The target was a GntR family transcriptional regulator from Pseudomonadota.

Target sequence: MFDIQPSSPTPIYRQVIDQVRRLVAGGQLRACDELPSVRSVAERHAINPMTVSKAYSLLEAEGLLTRRRGVGMAVAEGARPAHPPSDRLALLQPALDAAAQQAAQLGLPRETVLQAFDTALRALLTDPKSTP

Starting antibody Fv, numbered sequentially along each chain: VH: QVQLTESGPGLVAPSQSLSITCTVSGFSLTDLNVHWVRQPPGKGLEWLVVILTDGSAYYNSALKSRLSISKDNSKSQVFLKMNSLQTDDTAMYYCARLTRGAYWGQGTTLTVSS VL: DIELTQSPATLSVTPGDSVSLSCRASQSISDALHWYQQKSHESPRLLIKYASELESGIPSRFSGSGSGTDFTLSINSVETEDFGMYFCQQFYELPFTFGGGTKLEIK

Modelled complex:
């Protein structure tokens, strides 16, 4: 579920928070869906369980997650996907702006940058029209 | 059916401490978080602190050194304390639920004056 | 911290007018925004939750729209009981923050 980068300047707990928010905004985590346990995430990614616990607690405080008896953490009942798609794009926009600035500083041709990004997307995304 | 009710001292001298209690009904403190918010007379709302279902807390960074929060789940009570009161701490103090719907107490007035 | 900017600061209208109040967030907050009415010496009253959901017991002349960074509270045919302060509040991330408010007053 999570892609954790320990070498990133972004603290690990923030990485978890941001990924949960994106998954909910995109509809991949829906209201009442269960999150993996703190222990499971910590073991899988070889990270301190207190870091995962902090991320989940902040998401609970903000109302995106709720604790459920016998289950652990789940997406809150009032959570919804962000709509329209432009609202989901707003969550991506800071990363796009940063990449564009770096590409300009590197002097990369526009078509080179677009092709590189398209390649990265194909590795991660499924085109709805290409599904079986 | 969700209710929050604040109770506090009303008038306090400068340099002393505030202690106010929020009593809740219609929900359990093990299910929902409780926030404190204040409003100086004629001014806007300022968020102070949240206490989570597990008892951990997150504070407004500007006030963190003077605030503490705790709760008693079995009594359905949340306790806010603020030390070193000054006249500009004069405000209406509210306990509230602020997410997935919102419920506010009636508030309790704190006046900090000699 | 996420800053909420409300405009206008004051809106003077005659009962029966229709009005729109603006709240702008300094970053995307999705639909994690509440609208409140506050009358003198009262606690805030929830009008709209999740930017667009009318709270139970609130008159249908109130409506909310927007998501991301730009949000609008609309009042169709203002009534005399509607005069007072209106605040937006974000609950996207801590610390939760409030707009500075719009005062709706009689012309």
């Amino acid at each position: 579920m999570f892609d954790i980068q320990p070498s990133s300047p972004t603290p690990i707990y923030r990485q978890v928070i941001d990924q949960v928010r994106r998954l909910v905004a995109g509809g991949q985590l829906r209201a009442c869906d269960e999150l993996p346990s703190v222990r499971s995430v910590a073991e899988r990614h070889a990270i301190n369980p207190m870091t995962v616990s902090k991320a989940y607690s902040l998401l609970e405080a903000e109302g995106l997650l709720t604790r459920r008896r016998g289950v652990g953490m789940a997406v809150a009942e009032g959570a919804r996907p962000a709509h329209p798609p432009s609202d989901r794009l707003a969550l991506l926009q800071p990363a796009l702006d940063a990449a564009a600035q770096q590409a300009a500083q590197l002097g990369l041709p526009r078509e080179t940058v677009l092709q590189a990004f398209d390649t990265a997307l194909r590795a991660l995304l499924t085109d709805p029209k290409s599904t079986p | 059916q969700v209710q929050l009710t604040e109770s506090g001292p009303g008038l306090v001298a400068p340099s002393q401490s505030l202690s106010i209690t929020c009593t809740v009904s219609g929900f359990s403190l093990t299910d929902l978080n409780v926030h404190w918010v204040r409003q100086p007379p004629g001014k806007g709302l300022e968020w102070l602190v949240v206490i989570l279902t597990d008892g951990s807390a997150y504070y407004n960074s500007a006030l963190k050194s003077r605030l503490s929060i705790s709760k008693d789940n079995s009594k359905s009570q949340v306790f806010l304390k603020m030390n070193s009161l000054q006249t500009d701490d004069t405000a209406m103090y509210y306990c509230a639920r602020l997410t997935r719907g919102a419920y506010w107490g009636q508030g309790t007035t704190l006046t900090v004056s000699s | 911290d996420i800053e909420l900017t409300q405009s206008p600061a004051t809106l003077s209208v005659t009962p029966g007018d229709s009005v729109s109040l603006s709240c702008r967030a300094s970053q995307s907050i999705s639909d994690a925004l509440h609208w409140y009415q506050q009358k003198s010496h009262e606690s805030p009253r929830l009008l709209i939750k999740y930017a667009s959901e009318l709270e139970s017991g609130i008159p249908s002349r109130f409506s909310g729209s927007g998501s991301g960074t730009d949000f609008t509270l609309s009042i169709n045919s203002v009534e005399t009981e509607d005069f007072g302060m209106y605040f937006c509040q974000q609950f996207y991330e801590l610390p939760f923050t409030f707009g500075g408010g719009t005062k709706l007053e009689i012309k």

All structures and binding effects described here were computed, and none should be taken as an experimental finding.

The first step made the replacement heavy p.Tyr58Val in CDR-H2, where the tyrosine lay against Leu58 on a target helix. The variant's predicted interaction was far weaker than that of the starting design, which remained the running best. No reliable placement on the target emerged. Valine is hydrophobic but short, and it probably could not reach the surface the ring had covered.

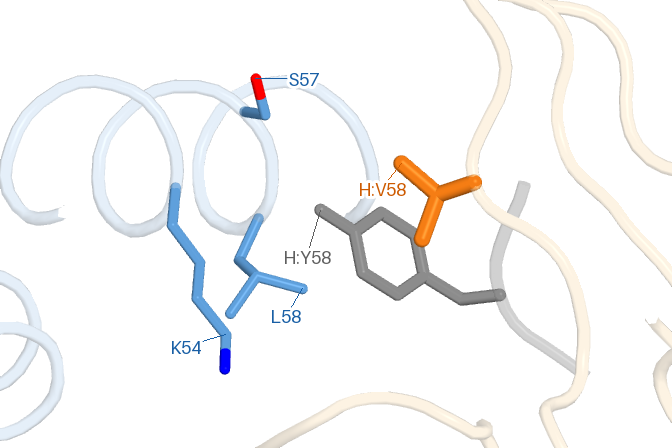
Heavy p.Tyr58Val beside target Lys54, Ser57 and Leu58, with the old side chain gray, the new one orange and the target's residues blue. In every panel, a dashed line is a polar contact in that particular model; the text counts only contacts that most of the models share.

Next came light p.Asp31Tyr in CDR-L1, where the aspartate only grazed target Arg80. Per the model, it probably left recognition of the target intact, and it was not carried forward. The new ring rested against target Arg80, His83 and Asp87, with a hydrogen bond to Asp87. Elsewhere, heavy Thr99 met target Glu62 and light Ser52 hydrogen-bonded to Arg80. These extra contacts brought no net benefit, perhaps because they came at the price of a negative charge near the arginine.

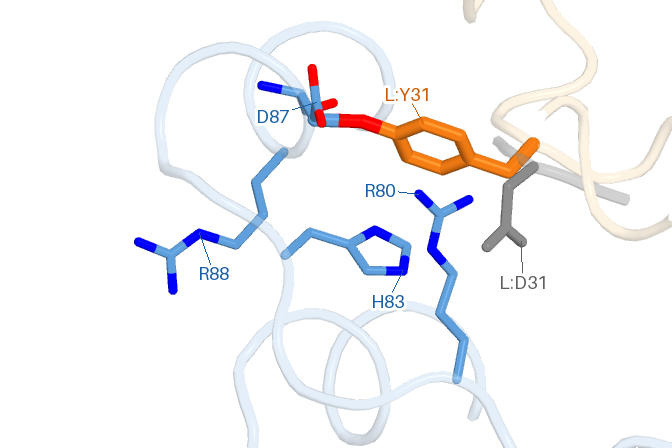
Light p.Asp31Tyr with target Arg80, His83, Asp87 and Arg88, the old binder laid onto the new pose.

In CDR-L3, light Tyr92 leaned on target Arg21 and also hydrogen-bonded to it through the backbone. Engineered into the running best, light p.Tyr92Asp was predicted to loosen binding severely and was dropped. The complex could not be modeled with any certainty. An acid might seem a natural partner for arginine, but here the short carboxylate apparently could not substitute for a ring lying along that side chain.

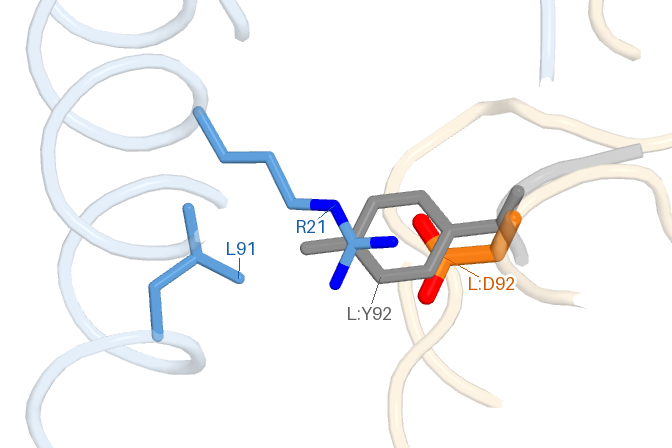
Light p.Tyr92Asp near target Arg21 and Leu91, the variant laid onto the earlier design's pose.

Two residues along, light Leu94 made a backbone hydrogen bond to target Glu62. Following light p.Leu94Asp, predicted binding was reduced, so the leucine stayed. The variant had no dependable pose. A backbone bond can in principle survive a change of side chain, which suggests that the trouble lay in losing the leucine's nonpolar bulk or in bringing a second carboxylate close to Glu62.

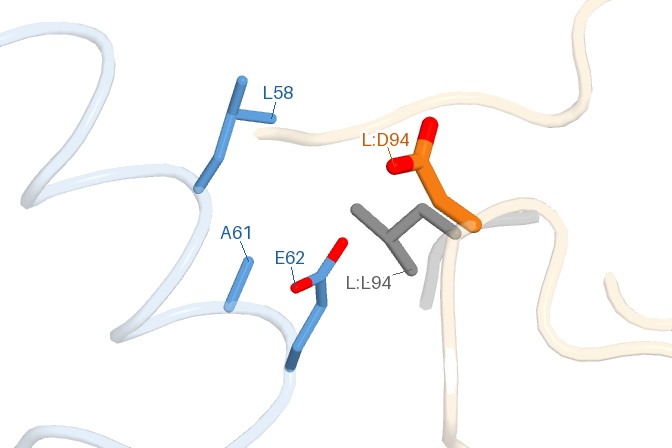
Light p.Leu94Asp near target Leu58, Ala61 and Glu62, the variant laid onto the earlier design's pose.

The following step returned to light Asp31, at the fringe of target Arg80, with p.Asp31Leu. The binder bearing it underperformed the running best by a wide margin in the prediction and was discarded. It found no settled position on the target. Aspartate and the tolerated tyrosine can both form hydrogen bonds, whereas leucine's side chain cannot, so this charged patch probably needed a polar group facing it.

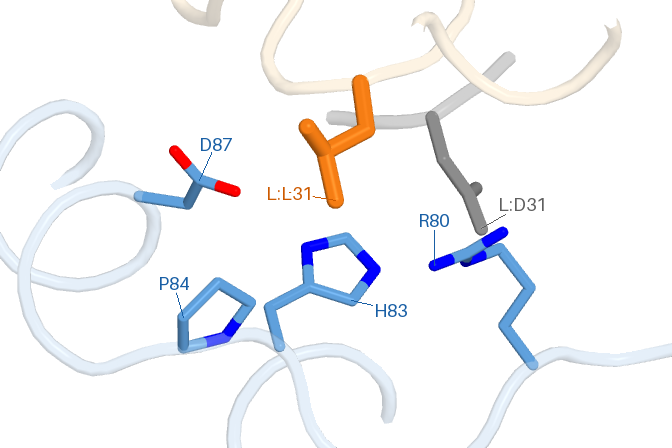
Light p.Asp31Leu with target Arg80, His83, Pro84 and Asp87.

Heavy p.Tyr58Met again replaced the ring that covered target Leu58. The modeled complex suggested no real change in binding, and the running best kept its tyrosine. Methionine lay across both Ser57 and Leu58 of the target. Set beside the valine result, this implied that the position needed nonpolar reach more than it needed an aromatic ring or a hydroxyl.

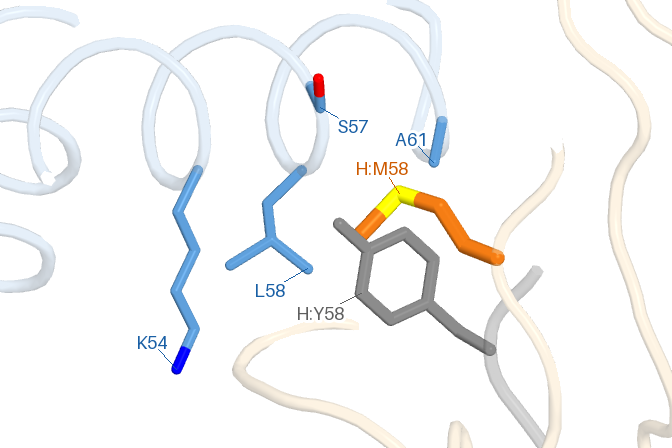
Heavy p.Tyr58Met with target Lys54, Ser57, Leu58 and Ala61.

Light p.Leu94His changed the residue whose backbone bonded to target Glu62. The computed interaction lost a great deal of strength against the running best, and the replacement was set aside. No trustworthy arrangement of the complex was found. Since a mostly neutral histidine fared badly as well, charge repulsion could not be the whole story at this position. More likely, leucine's shape and nonpolar character helped seat the loop against the target helix.

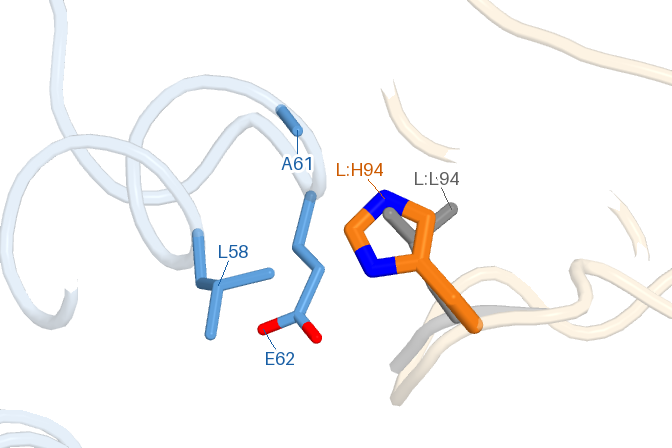
Light p.Leu94His near target Leu58, Ala61 and Glu62, the variant laid onto the earlier design's pose.

Light p.Ser30Lys altered a CDR-L1 serine that had no persistent contact with the target. Per the model, it probably impaired recognition severely, and the serine was retained. With no firm pose and no original contact to lose, the contacts did not explain the result. One possibility was that a long, positive side chain sat poorly near target Arg21 and Arg22.

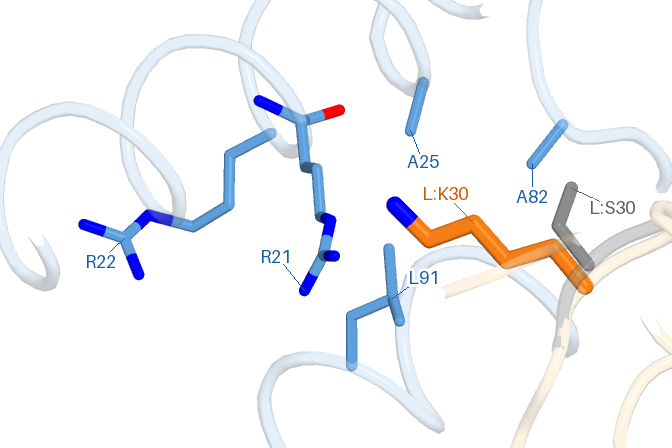
Light p.Ser30Lys near target Arg21, Arg22, Ala25, Ala82 and Leu91, the variant laid onto the earlier design's pose.

One step then combined heavy p.Leu52Arg, light p.Ser28Thr and light p.Asp31Phe. Heavy Leu52, in CDR-H2, had rested on target Ser57 and Ala61, light Ser28 had made no lasting contact, and light Asp31 had brushed Arg80. Built into the running best, the three were predicted to loosen binding greatly, and none was kept. The variant could not be placed reliably, nor the blame assigned. Arginine may have been too large for the helix face, and phenylalanine lacked the polar group that light position 31 seemed to prefer.

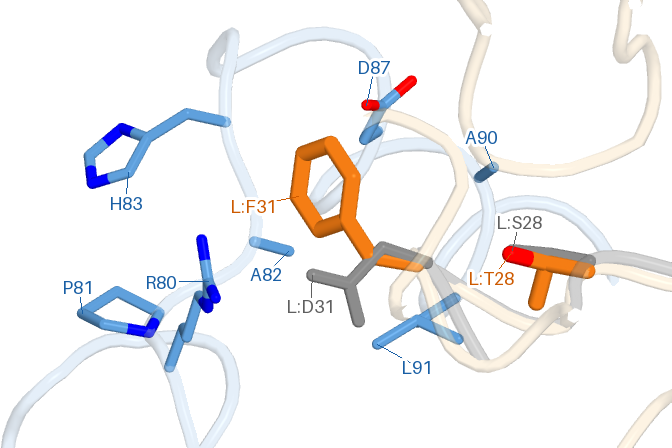
Light p.Asp31Phe and p.Ser28Thr near target Arg80, His83, Asp87 and Leu91, the variant laid onto the earlier design's pose.

In CDR-H1, heavy Asn33 hydrogen-bonded to the backbone of target Glu60. Following heavy p.Asn33Thr, predicted binding was enhanced, and this variant became the running best. The threonine pressed against Glu60 in place of making that bond. A compact, branched side chain may have fitted the helix more snugly, with less polar surface to strip of water than the amide had.

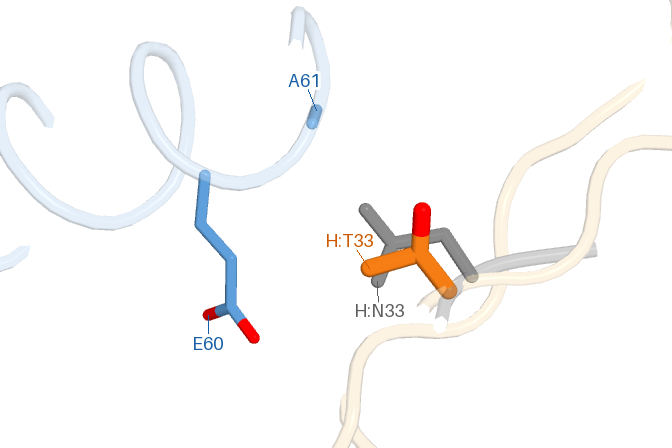
Heavy p.Asn33Thr with target Glu60 and Ala61.

On that background, light p.Tyr92Ser replaced the tyrosine that both lay along target Arg21 and bonded to it through the backbone. In the model this binder underperformed the running best, and it was not pursued. The serine's backbone bonded to target Arg14 instead, while heavy Asp31 picked up a backbone hydrogen bond to target Thr66. As with aspartate, a small residue left Arg21 uncovered, and the new bonds apparently did not compensate.

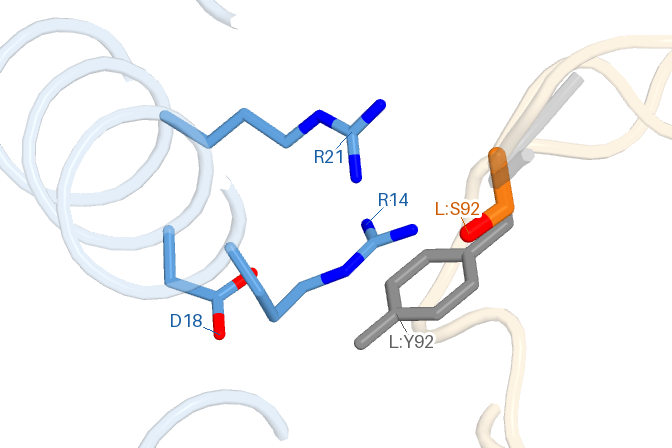
Light p.Tyr92Ser with target Arg14, Asp18 and Arg21.

Heavy p.Leu52Phe enlarged the side chain that sat on target Ser57 and Ala61. The modeled complex suggested much looser binding, so the running best stood. No convincing pose was obtained. Such small target residues let a binder come close to the helix, and a rigid ring probably had too little room there.

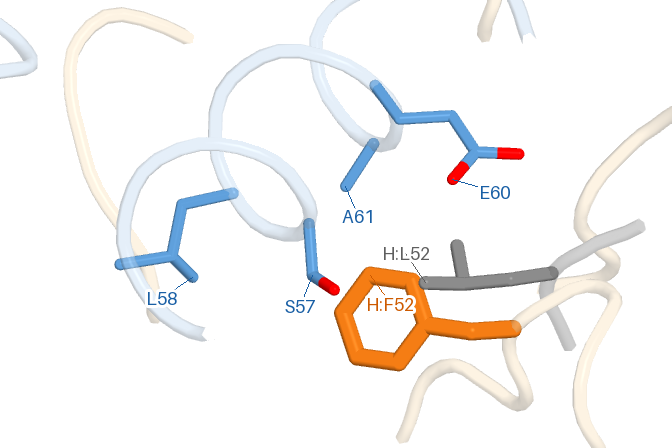
Heavy p.Leu52Phe with target Ser57, Leu58, Glu60 and Ala61.

Heavy p.Thr33Leu, p.Leu52Val and p.Thr53Pro were tried together. Thr33 had touched target Glu60, Leu52 had touched Ser57 and Ala61, and Thr53 had hydrogen-bonded to Glu60. The predicted interaction fell far short of the running best, and all three were abandoned. The variant had no well-defined position on the target. Proline removed a hydroxyl and may have distorted CDR-H2, while leucine may have crowded Glu60, but the individual effects could not be separated.

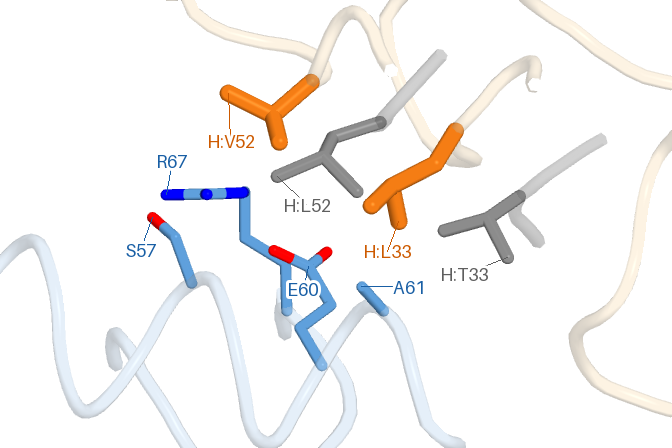
Heavy p.Leu52Val and p.Thr33Leu with target Ser57, Glu60, Ala61 and Arg67.

Heavy p.Leu52Thr was a single replacement at the same contact with target Ser57 and Ala61. Per the model, it probably enhanced recognition, and it joined heavy Thr33 in a new running best. The threonine touched only Ala61. Around it, heavy Asp54 came to rest against target Arg67 and heavy Tyr58 hydrogen-bonded to Ser57, while light Ser67, in the framework, regained its starting bond to target Asp87. The smaller residue probably let CDR-H2 settle closer, consistent with the poor showing of phenylalanine. The similarly sized valine had been tried only alongside other changes, so it was no counterexample.

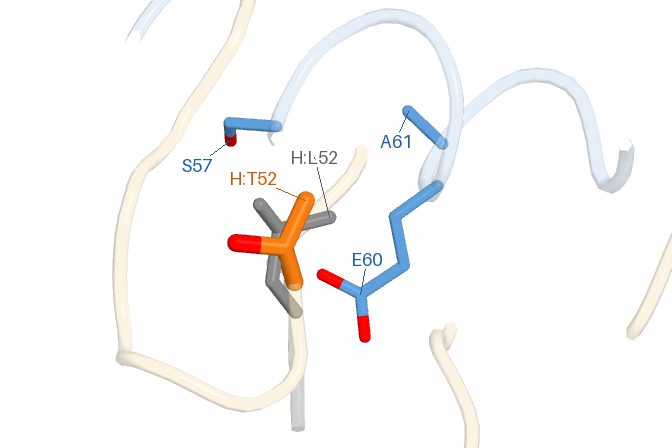
Heavy p.Leu52Thr with target Ser57, Glu60 and Ala61.

Another step joined heavy p.Thr53Ser, heavy p.Ser56Asp and light p.Glu93Tyr. By then heavy Thr53 both packed against and hydrogen-bonded to target Glu60 and Arg67, heavy Ser56 skimmed Ser57, and light Glu93 formed salt bridges with Arg14 and Arg21. Introduced into the running best, the set was predicted to loosen binding and was not adopted. Heavy Ser53 kept hydrogen bonds to both partners, adding a backbone bond to Glu60, but lost the packing. Heavy Asp56 bonded to Ser57, and light Tyr93 lay on Arg21. Heavy Tyr58 also reached Ala61, and light Leu94 met Glu62 through both packing and a backbone bond. Losing the threonine's methyl group or the salt bridges could have outweighed these gains.

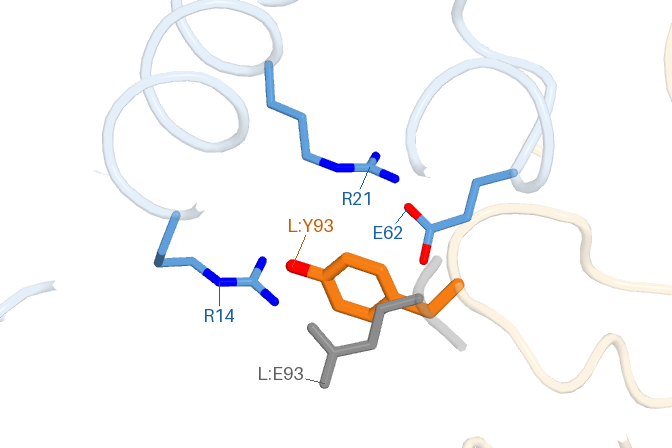
Light p.Glu93Tyr with target Arg14, Arg21 and Glu62.

Heavy p.Ser56Asp was then tested alone, at the serine that scarcely reached target Ser57. Following this replacement, computed binding was essentially unaltered, and the running best was unchanged. The aspartate again bonded to Ser57, heavy Tyr58 reached Ala61, and light Leu94 made its backbone bond to Glu62. However, heavy Asp54 no longer rested on Arg67, nor heavy Thr99 on Glu62. The gains and losses seemed to cancel, which pointed to the other two replacements as the likelier cause of the preceding decline.

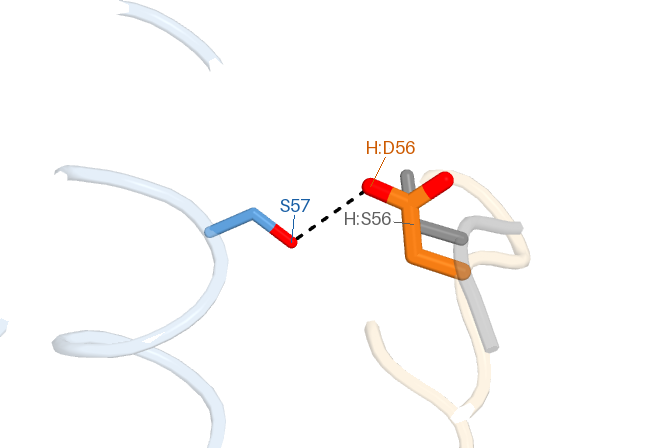
Heavy p.Ser56Asp with target Ser57.

Heavy p.Tyr58Phe was combined with light p.Tyr92Lys and light p.Glu93Tyr. Heavy Tyr58 had covered target Ser57 and Leu58 and hydrogen-bonded to Ser57. Light Tyr92 had held Arg21 through packing and a backbone bond, and light Glu93 had paired with Arg14 and Arg21. This binder was predicted to outperform the running best, and all three replacements were kept.

Heavy Phe58 spread over Ser57, Leu58 and Ala61, and heavy Asp54 now bonded to Ser57. Light Lys92 came only to the edge of Glu62, while light Tyr93 lay on Arg21 and light Leu94 gained packing and a backbone bond at Glu62. Heavy Asp54 lost its packing on Arg67, heavy Thr99 its packing on Glu62, and light Tyr50 a backbone bond to Arg80. No single replacement could be credited, but Tyr93 plausibly took over the job of covering Arg21, making Tyr92 dispensable. Its presence here also cast suspicion on heavy p.Thr53Ser in the earlier combination.

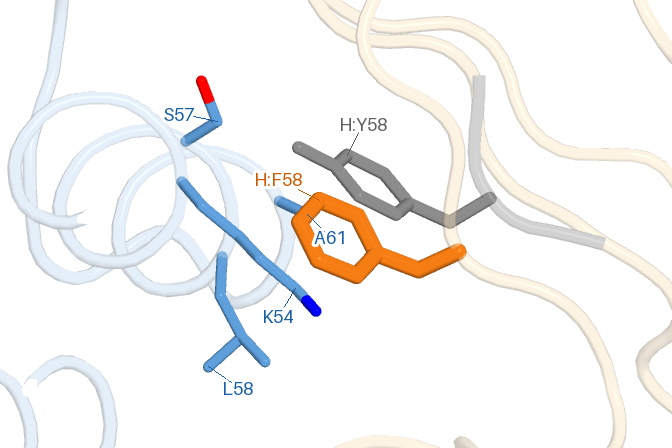
Heavy p.Tyr58Phe with target Lys54, Ser57, Leu58 and Ala61.

That variant was the best of the run, with a confidently modeled interface and far better predicted binding than the start. It carried heavy p.Asn33Thr, p.Leu52Thr and p.Tyr58Phe, together with light p.Tyr92Lys and p.Glu93Tyr.

Final sequence: VH: QVQLTESGPGLVAPSQSLSITCTVSGFSLTDLTVHWVRQPPGKGLEWLVVITTDGSAFYNSALKSRLSISKDNSKSQVFLKMNSLQTDDTAMYYCARLTRGAYWGQGTTLTVSS VL: DIELTQSPATLSVTPGDSVSLSCRASQSISDALHWYQQKSHESPRLLIKYASELESGIPSRFSGSGSGTDFTLSINSVETEDFGMYFCQQFKYLPFTFGGGTKLEIK

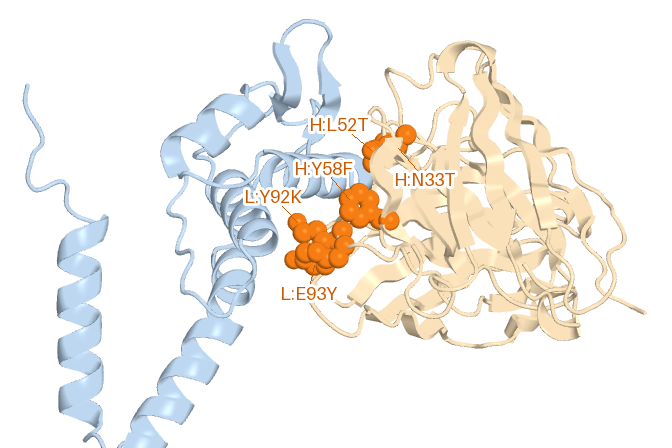
The whole final complex, with the target pale blue, the binder pale orange and the side chains that differ from the start as orange spheres.

The predictions favored a close fit to the target helix running from Ser57 to Glu62. That meant compact threonines at heavy 33 and 52 against Glu60 and Ala61, and a long or aromatic, largely nonpolar residue at heavy 58 over Leu58. At Glu62 they favored keeping light Leu94, accompanied by light Phe96. Polar residues surrounded this core in the final model: heavy Thr53 bonded to target Glu60 and Arg67, heavy Asp54 to Ser57 and Arg67, heavy Ser56 to Ser57, and heavy Arg100 to Thr66. The predictions also favored a CDR-L3 tyrosine, at light 92 or 93, lying on target Arg21, and a polar residue at light 31, where aspartate joined light Glu53 in salt bridges to Arg80.

They disfavored bulk at heavy 52, a short side chain at heavy 58, aspartate or histidine at light 94, lysine at light 30, a purely hydrophobic residue at light 31, and shrinking light Tyr92 with no other ring to cover Arg21. Added hydrogen bonds did not by themselves improve predicted binding, and side chains of the appropriate size for the helix appeared to matter more.